# Reading an antibody interface with a WapI family immunity protein

The target is a WapI family immunity protein from Bacillota: MNETIILDTEDKKLSIEYLYNEEEYHTMTFKVESKGFKGKSNFCISKDDLLEILEKIESIITELRGSIEIRDRDSDANICVTLGSLGQLVVHGQIGGSYEDHFLKFKFDSDQTILNKFRDFFKRELF

The starting design is an antibody Fv: VH: QVQLQESGPGLVKPSETLSLTCTVSGFSLRNLLIHWVRQAPGKGLEWLGVIDYKGNTDYNTPFTSRLTISVDTSKNQFSLKLSSVTAADTAVYYCARGMIYYPLHWGQGTLVTVSS VL: EIVLTQSPDFQSVTPKEKVTITCRASQSIGTFLHWYQQKPDQSPKLLIKHANQLMSGIPSRFSGSGSGTDFTLTINSLEAEDAATYYCQQSRELPPTFGQGTKLEIK

Here is the predicted structure of the unmutated complex.
Amino acid sequence: MNETIILDTEDKKLSIEYLYNEEEYHTMTFKVESKGFKGKSNFCISKDDLLEILEKIESIITELRGSIEIRDRDSDANICVTLGSLGQLVVHGQIGGSYEDHFLKFKFDSDQTILNKFRDFFKRELF
Amino acid sequence: QVQLQESGPGLVKPSETLSLTCTVSGFSLRNLLIHWVRQAPGKGLEWLGVIDYKGNTDYNTPFTSRLTISVDTSKNQFSLKLSSVTAADTAVYYCARGMIYYPLHWGQGTLVTVSS
Amino acid sequence: EIVLTQSPDFQSVTPKEKVTITCRASQSIGTFLHWYQQKPDQSPKLLIKHANQLMSGIPSRFSGSGSGTDFTLTINSLEAEDAATYYCQQSRELPPTFGQGTKLEIK
């Protein structure tokens, strides 16, 4: 059981299940639930991209503003997390590629605490 | 602006434990990654390990049996202990704030001499 | 672990000349290579991160280039204050490793 809960509230959920690392490419499943809509898809992310994402997260936590984008290498699926200067955090993106018959675009608000959970998750896979 | 200051005894006898403290100011500990790096006189830089605000550590392989890095969040202090020291452990020891795999801002360093 | 080999080990230089220091990695490290300057009796100072990103407050005469295994630090017009030892450091793999250093002295 490798699932990590990033956010779990009454009407919003975001979780990541790490699957494997092959030749410096990490595959993990992102699952999103928002207002009764659910989606999941695999993201293939290179080690170099993970290192960049982690560094951006550390910078956002330090500067209390900024954004990151977590992109699937094999599709246009993505998750963007933006922290505004007043601590408001917006999560939006797409689960599944737009070339598929089905995919989920989503957007919801959260707070800056989920950045720590993203950081701890990515650090665990790189430490 | 981040300020880092190493402190410790300066002289340690062989086989004893070297103990150092890094005091950090100008930045919240909860957002810090602290590296320890040492430099033997006239030699290059050697990375020892890193610690985050939760106390998670990673150590350079030769040191895993002797090295302990810890944090006291109530005092804004990071500590290094190196057991069973020899003359080969004589070095300037630095603490540095940085990103996960590289230092960014370095303290001034403190010389530790291992001698009988 | 990734070995970084710098060249040259030592160079005596005349002010205003162009200086080039190289760093070669034992395997590809992308652009995860950083350059530090250490003046005598001082701690290291980060000059360039990620191969070519000059840190704030560092003079524009310093520049970096490269990716993969071959990297270069360039000082376009050496000043007397640049006398120091220069280290490259990789951040792609644990443990982070440093090159052996390149010492620059003024003639």
């Amino acid at each position: 059981m490798n699932e990590t809960i990033i956010l779990d509230t009454e009407d919003k959920k975001l979780s990541i299940e790490y699957l494997y690392n092959e030749e410096e490419y990490h595959t993990m499943t992102f699952k999103v639930e928002s207002k009764g809509f659910k989606g999941k898809s695999n993201f293939c992310i290179s080690k170099d991209d993970l290192l960049e994402i982690l560094e951006k997260i550390e910078s956002i936590i330090t500067e209390l503003r900024g954004s990151i984008e977590i992109r699937d290498r094999d599709s246009d699926a993505n998750i963007c997390v933006t922290l505004g200067s007043l601590g408001q955090l917006v999560v939006h993106g797409q689960i599944g590629g737009s070339y598929e018959d089905h995919f989920l675009k989503f957007k919801f608000d959260s707070d800056q605490t989920i950045l720590n959970k993203f950081r701890d998750f990515f650090k665990r896979e790189l430490f | 602006q981040v300020q880092l200051q190493e402190s410790g005894p300066g002289l340690v006898k062989p086989s004893e434990t070297l103990s150092l403290t890094c005091t950090v100011s100008g930045f919240s500990l909860r957002n810090l990654l602290i590296h320890w790096v040492r430099q033997a006189p006239g030699k290059g830089l050697e990375w020892l390990g890193v610690i985050d605000y939760k106390g998670n550590t990673d150590y350079n392989t030769p040191f895993t049996s002797r090295l302990t890095i810890s944090v006291d969040t109530s005092k804004n202090q990071f500590s290094l202990k190196l057991s069973s020291v020899t003359a080969a452990d004589t070095a300037v020891y630095y603490c540095a704030r940085g990103m996960i795999y590289y230092p960014l801002h370095w303290g001034q360093g403190t010389l530790v001499t291992v001698s009988s | 672990e990734i070995v970084l080999t710098q060249s040259p080990d030592f160079q005596s230089v005349t002010p205003k000349e162009k200086v080039t220091i190289t760093c070669r990695a034992s395997q590809s490290i992308g652009t995860f290579l950083h350059w530090y300057q250490q003046k005598p009796d001082q701690s290291p100072k980060l000059l360039i991160k990620h191969a070519n990103q000059l840190m704030s407050g560092i003079p524009s005469r310093f520049s970096g280039s490269g990716s993969g295994t071959d990297f270069t630090l360039t000082i376009n017009s050496l000043e007397a204050e640049d006398a120091a030892t220069y280290y490259c450091q990789q951040s792609r793999e644990l443990p982070p490793t440093f090159g052996q250093g390149t010492k620059l002295e003024i003639k």

Every structure and every effect on binding described here is a computed estimate, plausible but not measured.

## CDR-H2 and CDR-L1

What does the charge reversal H:D58->K do? This variant comes out behind the starting design in the prediction. (H: and L: mark the antibody's heavy and light chains, each numbered sequentially, and target residues have no prefix.) In CDR-H2, H:D58 rests against the target's F127. The lysine variant cannot be placed reliably on the target, so its contacts offer no explanation.

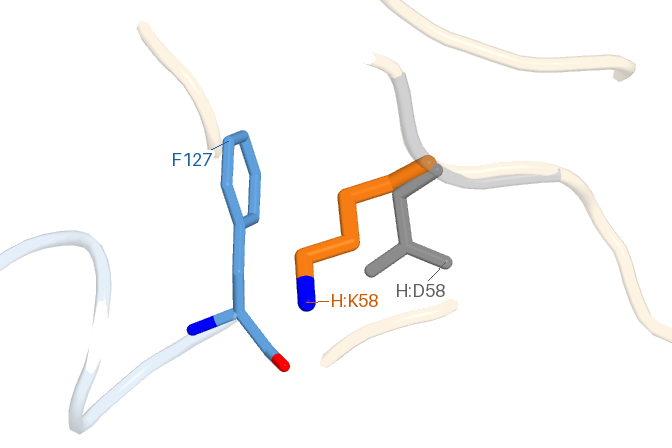
H:D58->K beside F127, overlaid on the earlier design's pose, with the old side chain in gray, the new one in orange and the target in blue. These views use one predicted model apiece and draw its polar contacts as dashes; the text goes by what most predictions agree on, which may be fewer bonds.

What about L:F32->K in CDR-L1? It is predicted to destabilize the complex greatly. The phenylalanine lies against D48 and L51 on a target helix, while the variant has no dependable binding geometry. Lysine could in principle pair with D48, but it probably makes a poor substitute for a broad ring covering the nonpolar L51.

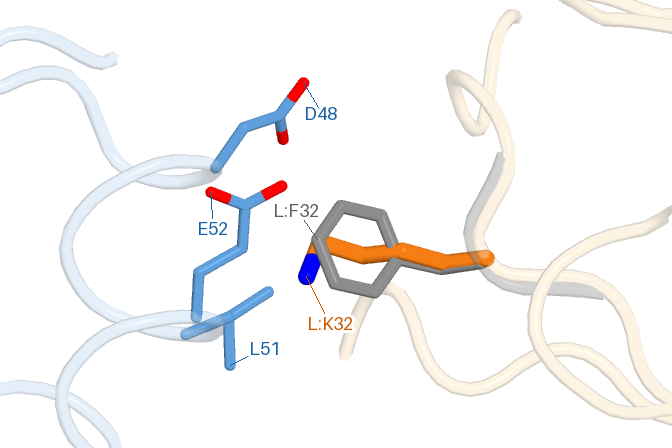
L:F32->K with D48, L51 and E52, overlaid on the earlier pose.

How does an aromatic ring fare in CDR-H2, with H:D58->Y? The variant is far inferior to the start by the score. Tyrosine might seem a natural partner for F127, which the aspartate touches, but no convincing arrangement of the complex emerges. The cause is unclear, and an aromatic neighbour is evidently no guarantee that a ring will fit.

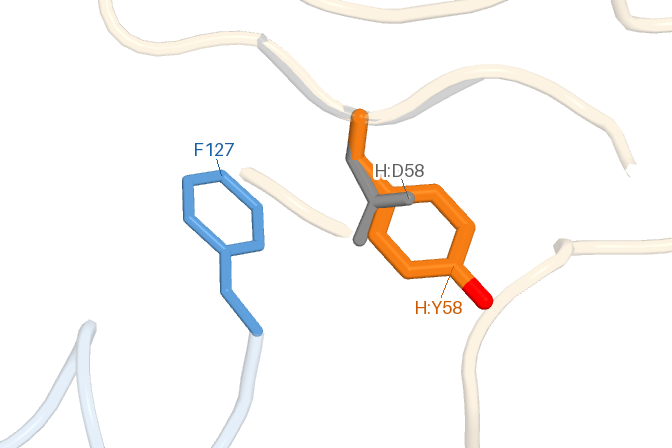
H:D58->Y next to F127, shown in the earlier pose.

## Aromatic positions in the binding loops

What happens when H:Y53->S in CDR-H2 accompanies H:Y101->H in CDR-H3? The modelled interface deteriorates sharply. H:Y53 leans on R119 and hydrogen bonds to it, while H:Y101 contacts L51 and F127 and hydrogen bonds to the backbone of L126. With these smaller side chains, the antibody's placement is uncertain. Lost packing is a plausible cause, though neither substitution can be singled out.

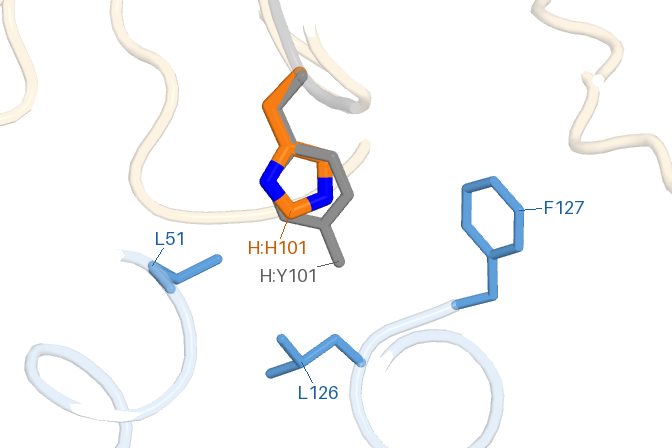
H:Y101->H among L51, L126 and F127, superimposed on the earlier pose.

And H:Y101->R on its own? It falls far behind the start in the prediction, with no trustworthy fit to inspect. Arginine is long and can donate hydrogen bonds, but it brings a charge to the place where tyrosine meets L51, F127 and the L126 backbone. That largely nonpolar patch probably prefers a large, neutral ring.

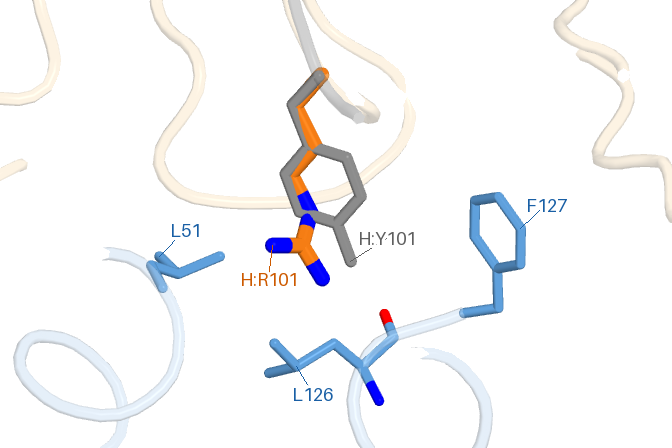
H:Y101->R with L51, L126 and F127, overlaid on the earlier pose.

How does a small polar residue do in CDR-L1, with L:F32->S? The modelled interface deteriorates badly, leaving the start as the best design so far. The variant settles into no clear position, and serine presumably cannot cover D48 and L51 as phenylalanine does. Together with the lysine result, this suggests that the ring's nonpolar surface matters.

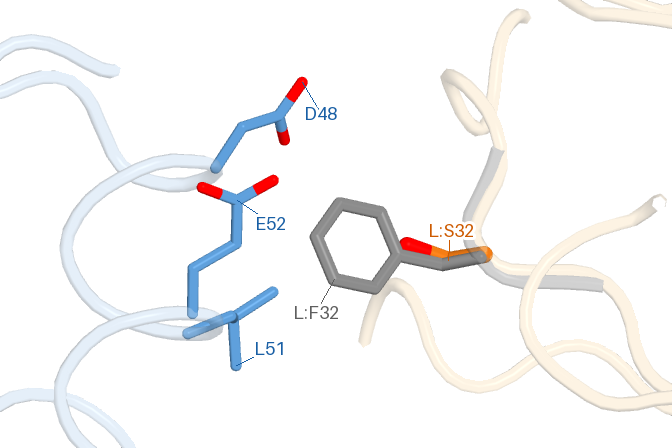
L:F32->S near D48, L51 and E52, shown in the earlier pose.

What comes of pairing H:Y53->E with L:G30->S? The pair is predicted to stabilize the complex greatly, and both substitutions are carried forward in the best design so far. H:E53 exchanges tyrosine's packing and hydrogen bond with R119 for a salt bridge to the same residue. In CDR-L1, L:S30 just grazes D48, where glycine has no consistent contact.

Elsewhere, H:N31 gains a hydrogen bond to R119, H:D52 settles against K123, and H:N56 meets F127. Matching an acid to the positive R119 looks like the main benefit, but that is an inference, since neither substitution is tested alone.

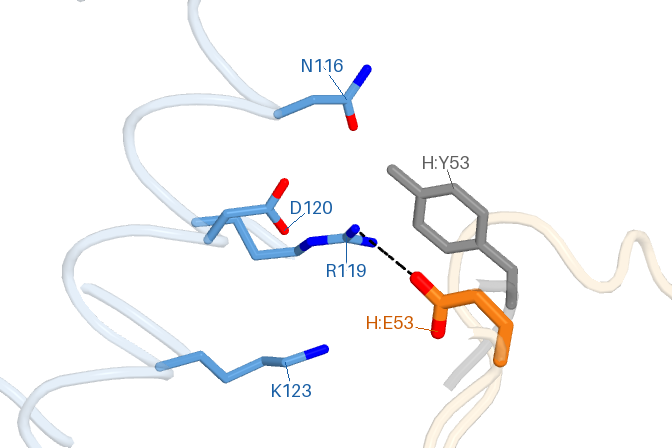
H:Y53->E with the target's N116, R119, D120 and K123.

## Along the target's helices

On this new background, what does H:L33->Y do in CDR-H1? It is inferior by the score and is set aside. Leucine has no lasting contact with the target here, whereas tyrosine reaches E58 and K123. However, H:D52 stops packing against K123, H:N56 leaves F127, and H:Y101 loses its hydrogen bond to the L126 backbone. In this setting, the ring seems to cost its neighbours more than it adds.

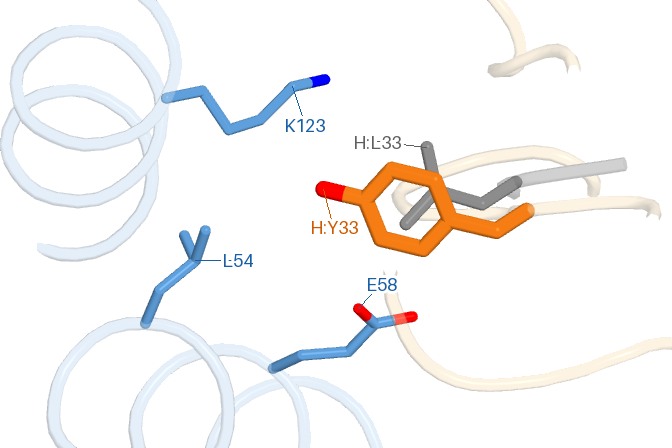
H:L33->Y with the target's L54, E58 and K123.

How does L:F32->S behave now that H:E53 and L:S30 are present? It comes out far behind in the prediction. Without the ring against D48 and L51, the complex again lacks a well-defined arrangement. The gains around R119 apparently cannot make up for this light-chain packing.

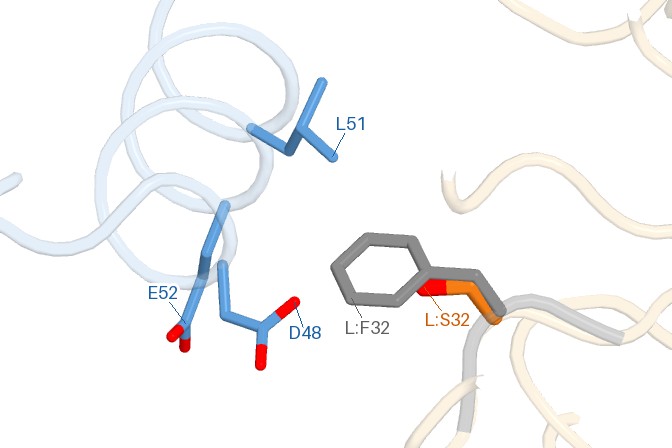
L:F32->S alongside the target's D48, L51 and E52.

What is the effect of H:R30->T together with H:D52->K? The combination is predicted to destabilize the complex severely. In the best design so far, the backbone of H:R30 in CDR-H1 hydrogen bonds to R119, and H:D52 in CDR-H2 lies against K123 in a salt bridge. The variant's contacts are unresolved. Lysine facing lysine suggests repulsion, although the threonine may also contribute.

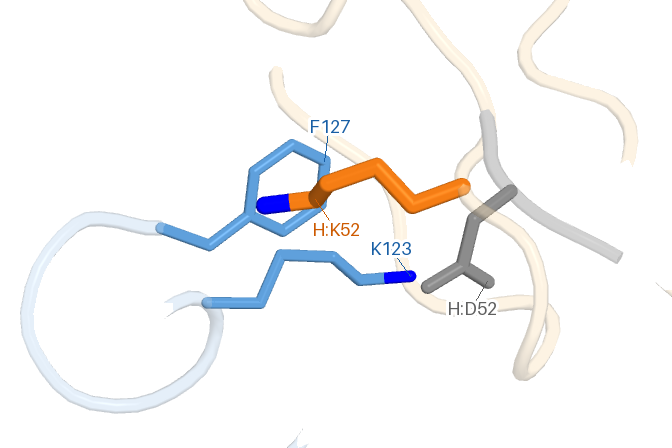
H:D52->K with K123 and F127, superimposed on the earlier pose.

## CDR-L3 and the target's C-terminus

What if a CDR-L3 side chain is removed, as in L:R92->G? The result is far inferior by the score. The arginine forms salt bridges with E24 and D48, rests on K47 and D48, and hydrogen bonds through its backbone to K47. Glycine would relieve the crowding of like charges near K47, yet the variant finds no reliable fit. The lost pairing and packing, perhaps with a floppier loop, probably outweigh that relief.

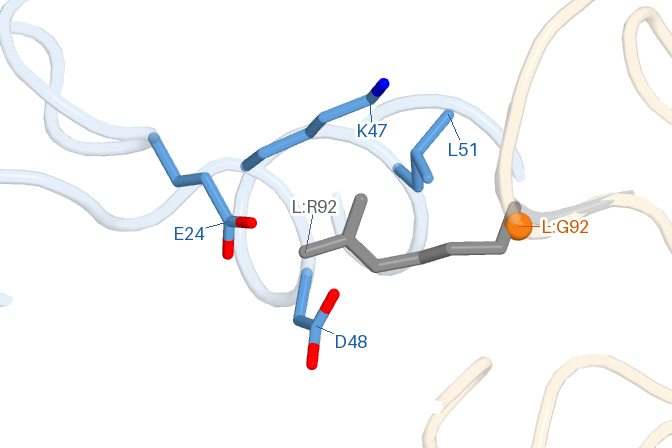
L:R92->G with E24, K47, D48 and L51, overlaid on the earlier pose.

What does H:D58->K do in the design carrying H:E53 and L:S30? The modelled interface improves, and the lysine joins the best design so far. Aspartate only brushes F127 in this background, while lysine lies against it and hydrogen bonds to its backbone. F127 ends the target sequence, so a long, positive side chain may suit both its ring and its terminal oxygens. The same substitution loses ground in the starting design, which suggests that its value depends on how the rest of the antibody sits.

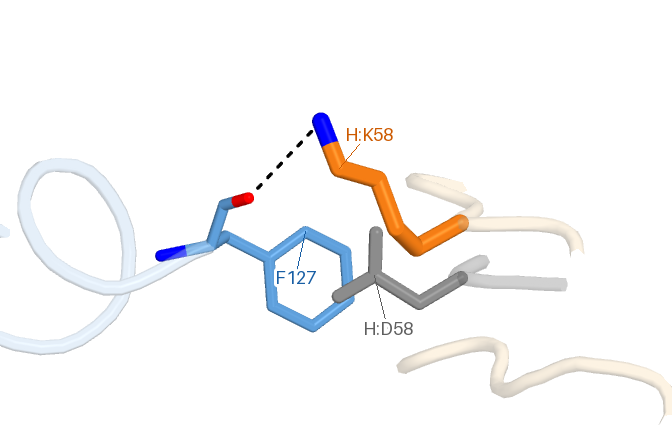
H:D58->K beside the target's F127.

## Across the heavy-chain loops

How do H:L33->K and H:M99->Y fare together? They land far behind the best design so far in the prediction. By now H:L33 touches F127, and H:M99 in CDR-H3 lies along the target's E55 and E58. The variant cannot be positioned with confidence. A charge at H:33, a rigid ring in place of flexible methionine, or both could be responsible.

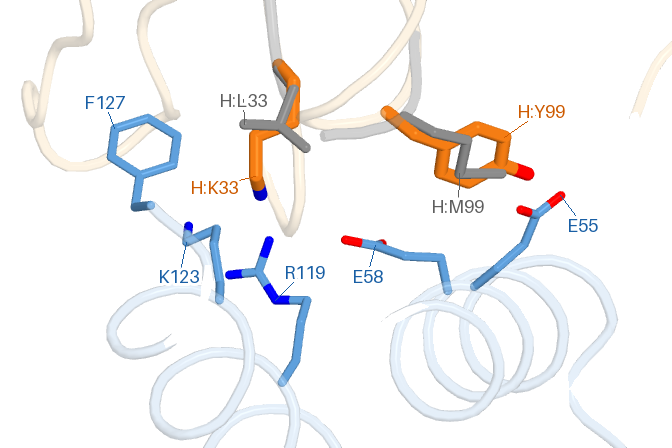
H:M99->Y and H:L33->K with E55, E58, R119, K123 and F127, shown in the earlier pose.

What follows from swapping an acid for its amide, H:D52->N? The modelled interface deteriorates steeply, and no dependable docking remains. Asparagine is about the size of aspartate and can still hydrogen bond, but it cannot keep the salt bridge with K123. This lone substitution is the clearest sign that the negative charge itself matters here.

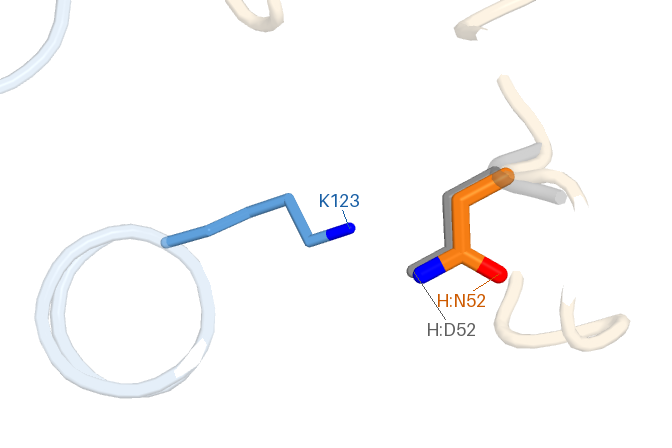
H:D52->N next to K123, overlaid on the earlier pose.

What about H:D52->G combined with H:Y102->F in CDR-H3? This variant is far inferior by the score, and its placement is uncertain. Glycine removes the acid that pairs with K123. Phenylalanine keeps a ring that could rest on E55 but lacks the hydroxyl for a hydrogen bond to it. Losing H:D52 could explain the result alone, so the hydroxyl's worth remains unknown.

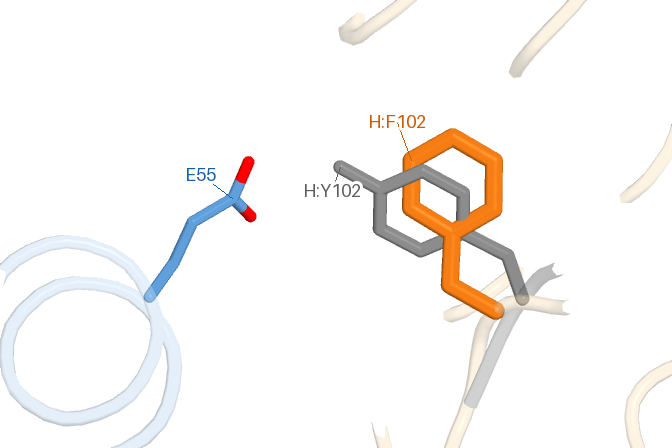
H:Y102->F beside E55, superimposed on the earlier pose.

How does CDR-H3 respond to H:M99->R with H:Y102->L? These substitutions are predicted to destabilize the complex considerably. Arginine might be expected to suit methionine's acidic neighbours, E55 and E58, but no credible arrangement supports that pairing. Leucine, meanwhile, lacks the ring and hydroxyl with which tyrosine engages E55. Either change could upset the fit along this helix.

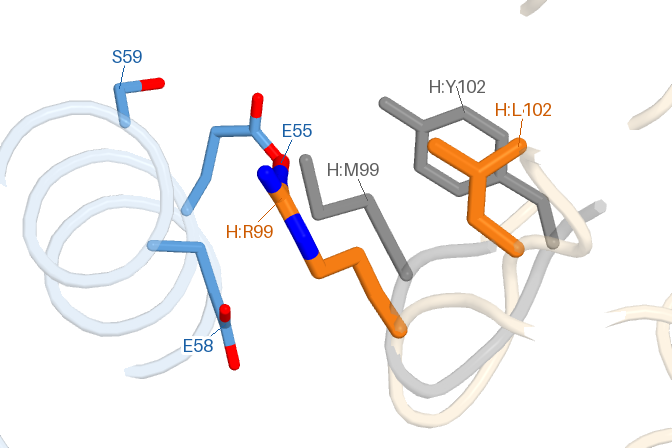
H:M99->R and H:Y102->L with the target's E55, E58 and S59.

With H:K58 in place, what does H:L33->Y do? It comes out ahead in the prediction and is kept. Leucine touches only F127, whereas tyrosine fits against E58, K123 and F127 and hydrogen bonds to E58. H:N31 also gains packing against E58 and a hydrogen bond to its backbone, and H:D52 reaches F127. H:E53 is no longer close to the like-charged D120, although H:M99 loses touch with E58 and H:I100 with K123.

Only H:K58 separates this variant from the earlier one with H:Y33. The lysine may help seat the target so that the ring fits without costing H:D52, H:N56 and H:Y101 their contacts.

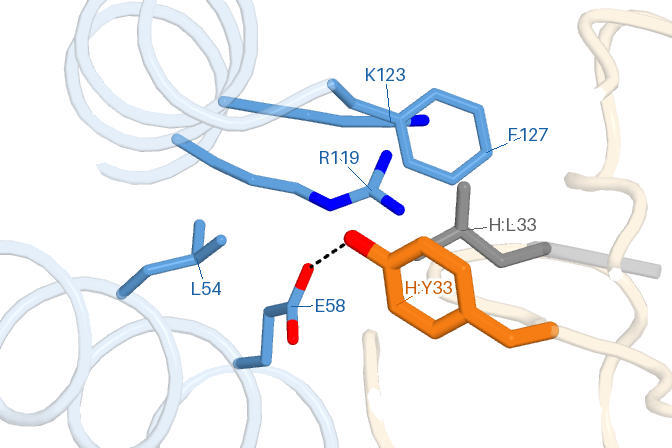
H:L33->Y among the target's L54, E58, R119, K123 and F127.

## The whole interface

The best design overall carries H:L33->Y, H:Y53->E, H:D58->K and L:G30->S. It is far superior to the start by the score, and its interface is predicted with confidence.

Its sequence is: VH: QVQLQESGPGLVKPSETLSLTCTVSGFSLRNLYIHWVRQAPGKGLEWLGVIDEKGNTKYNTPFTSRLTISVDTSKNQFSLKLSSVTAADTAVYYCARGMIYYPLHWGQGTLVTVSS VL: EIVLTQSPDFQSVTPKEKVTITCRASQSISTFLHWYQQKPDQSPKLLIKHANQLMSGIPSRFSGSGSGTDFTLTINSLEAEDAATYYCQQSRELPPTFGQGTKLEIK

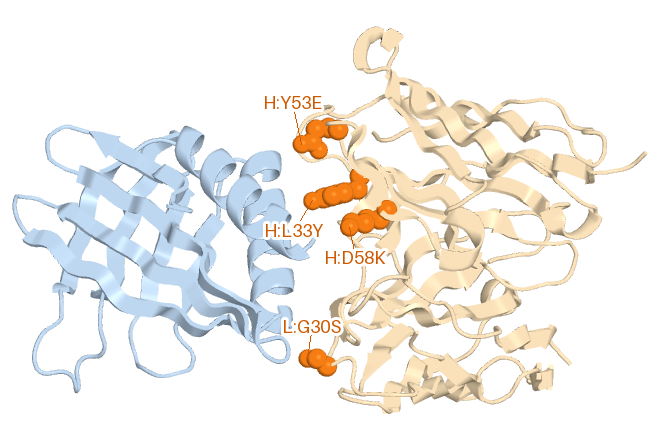
The final complex, with the target in pale blue, the antibody in pale orange and the side chains that differ from the start as orange spheres.

The predictions favor matched charges along the target helix bearing R119, D120 and K123. An acid at H:52 facing K123 has the firmest support. H:E53 pairs with R119, though its benefit is seen only alongside L:S30, and the untested H:K54 pairs with D120. On the light chain, they favor arginine at L:92, reaching E24 and D48.

Around L51, they favor large aromatic side chains at L:32 and H:101. F127 is enclosed by residues including H:V50, H:I100, H:K58 and H:Y33, the last also offering a hydrogen bond to E58. E55 is met by H:M99, H:Y102 and L:H50, whose separate contributions are unresolved.

The changes to avoid, by these predictions, are neutralizing H:D52, stripping L:R92 of its side chain, trading the rings near L51 for small or charged residues, and placing tyrosine at H:58, at least in the starting design. Context matters too: lysine at H:58 is favored once H:E53 and L:S30 are present, and tyrosine at H:33 once that lysine has joined them.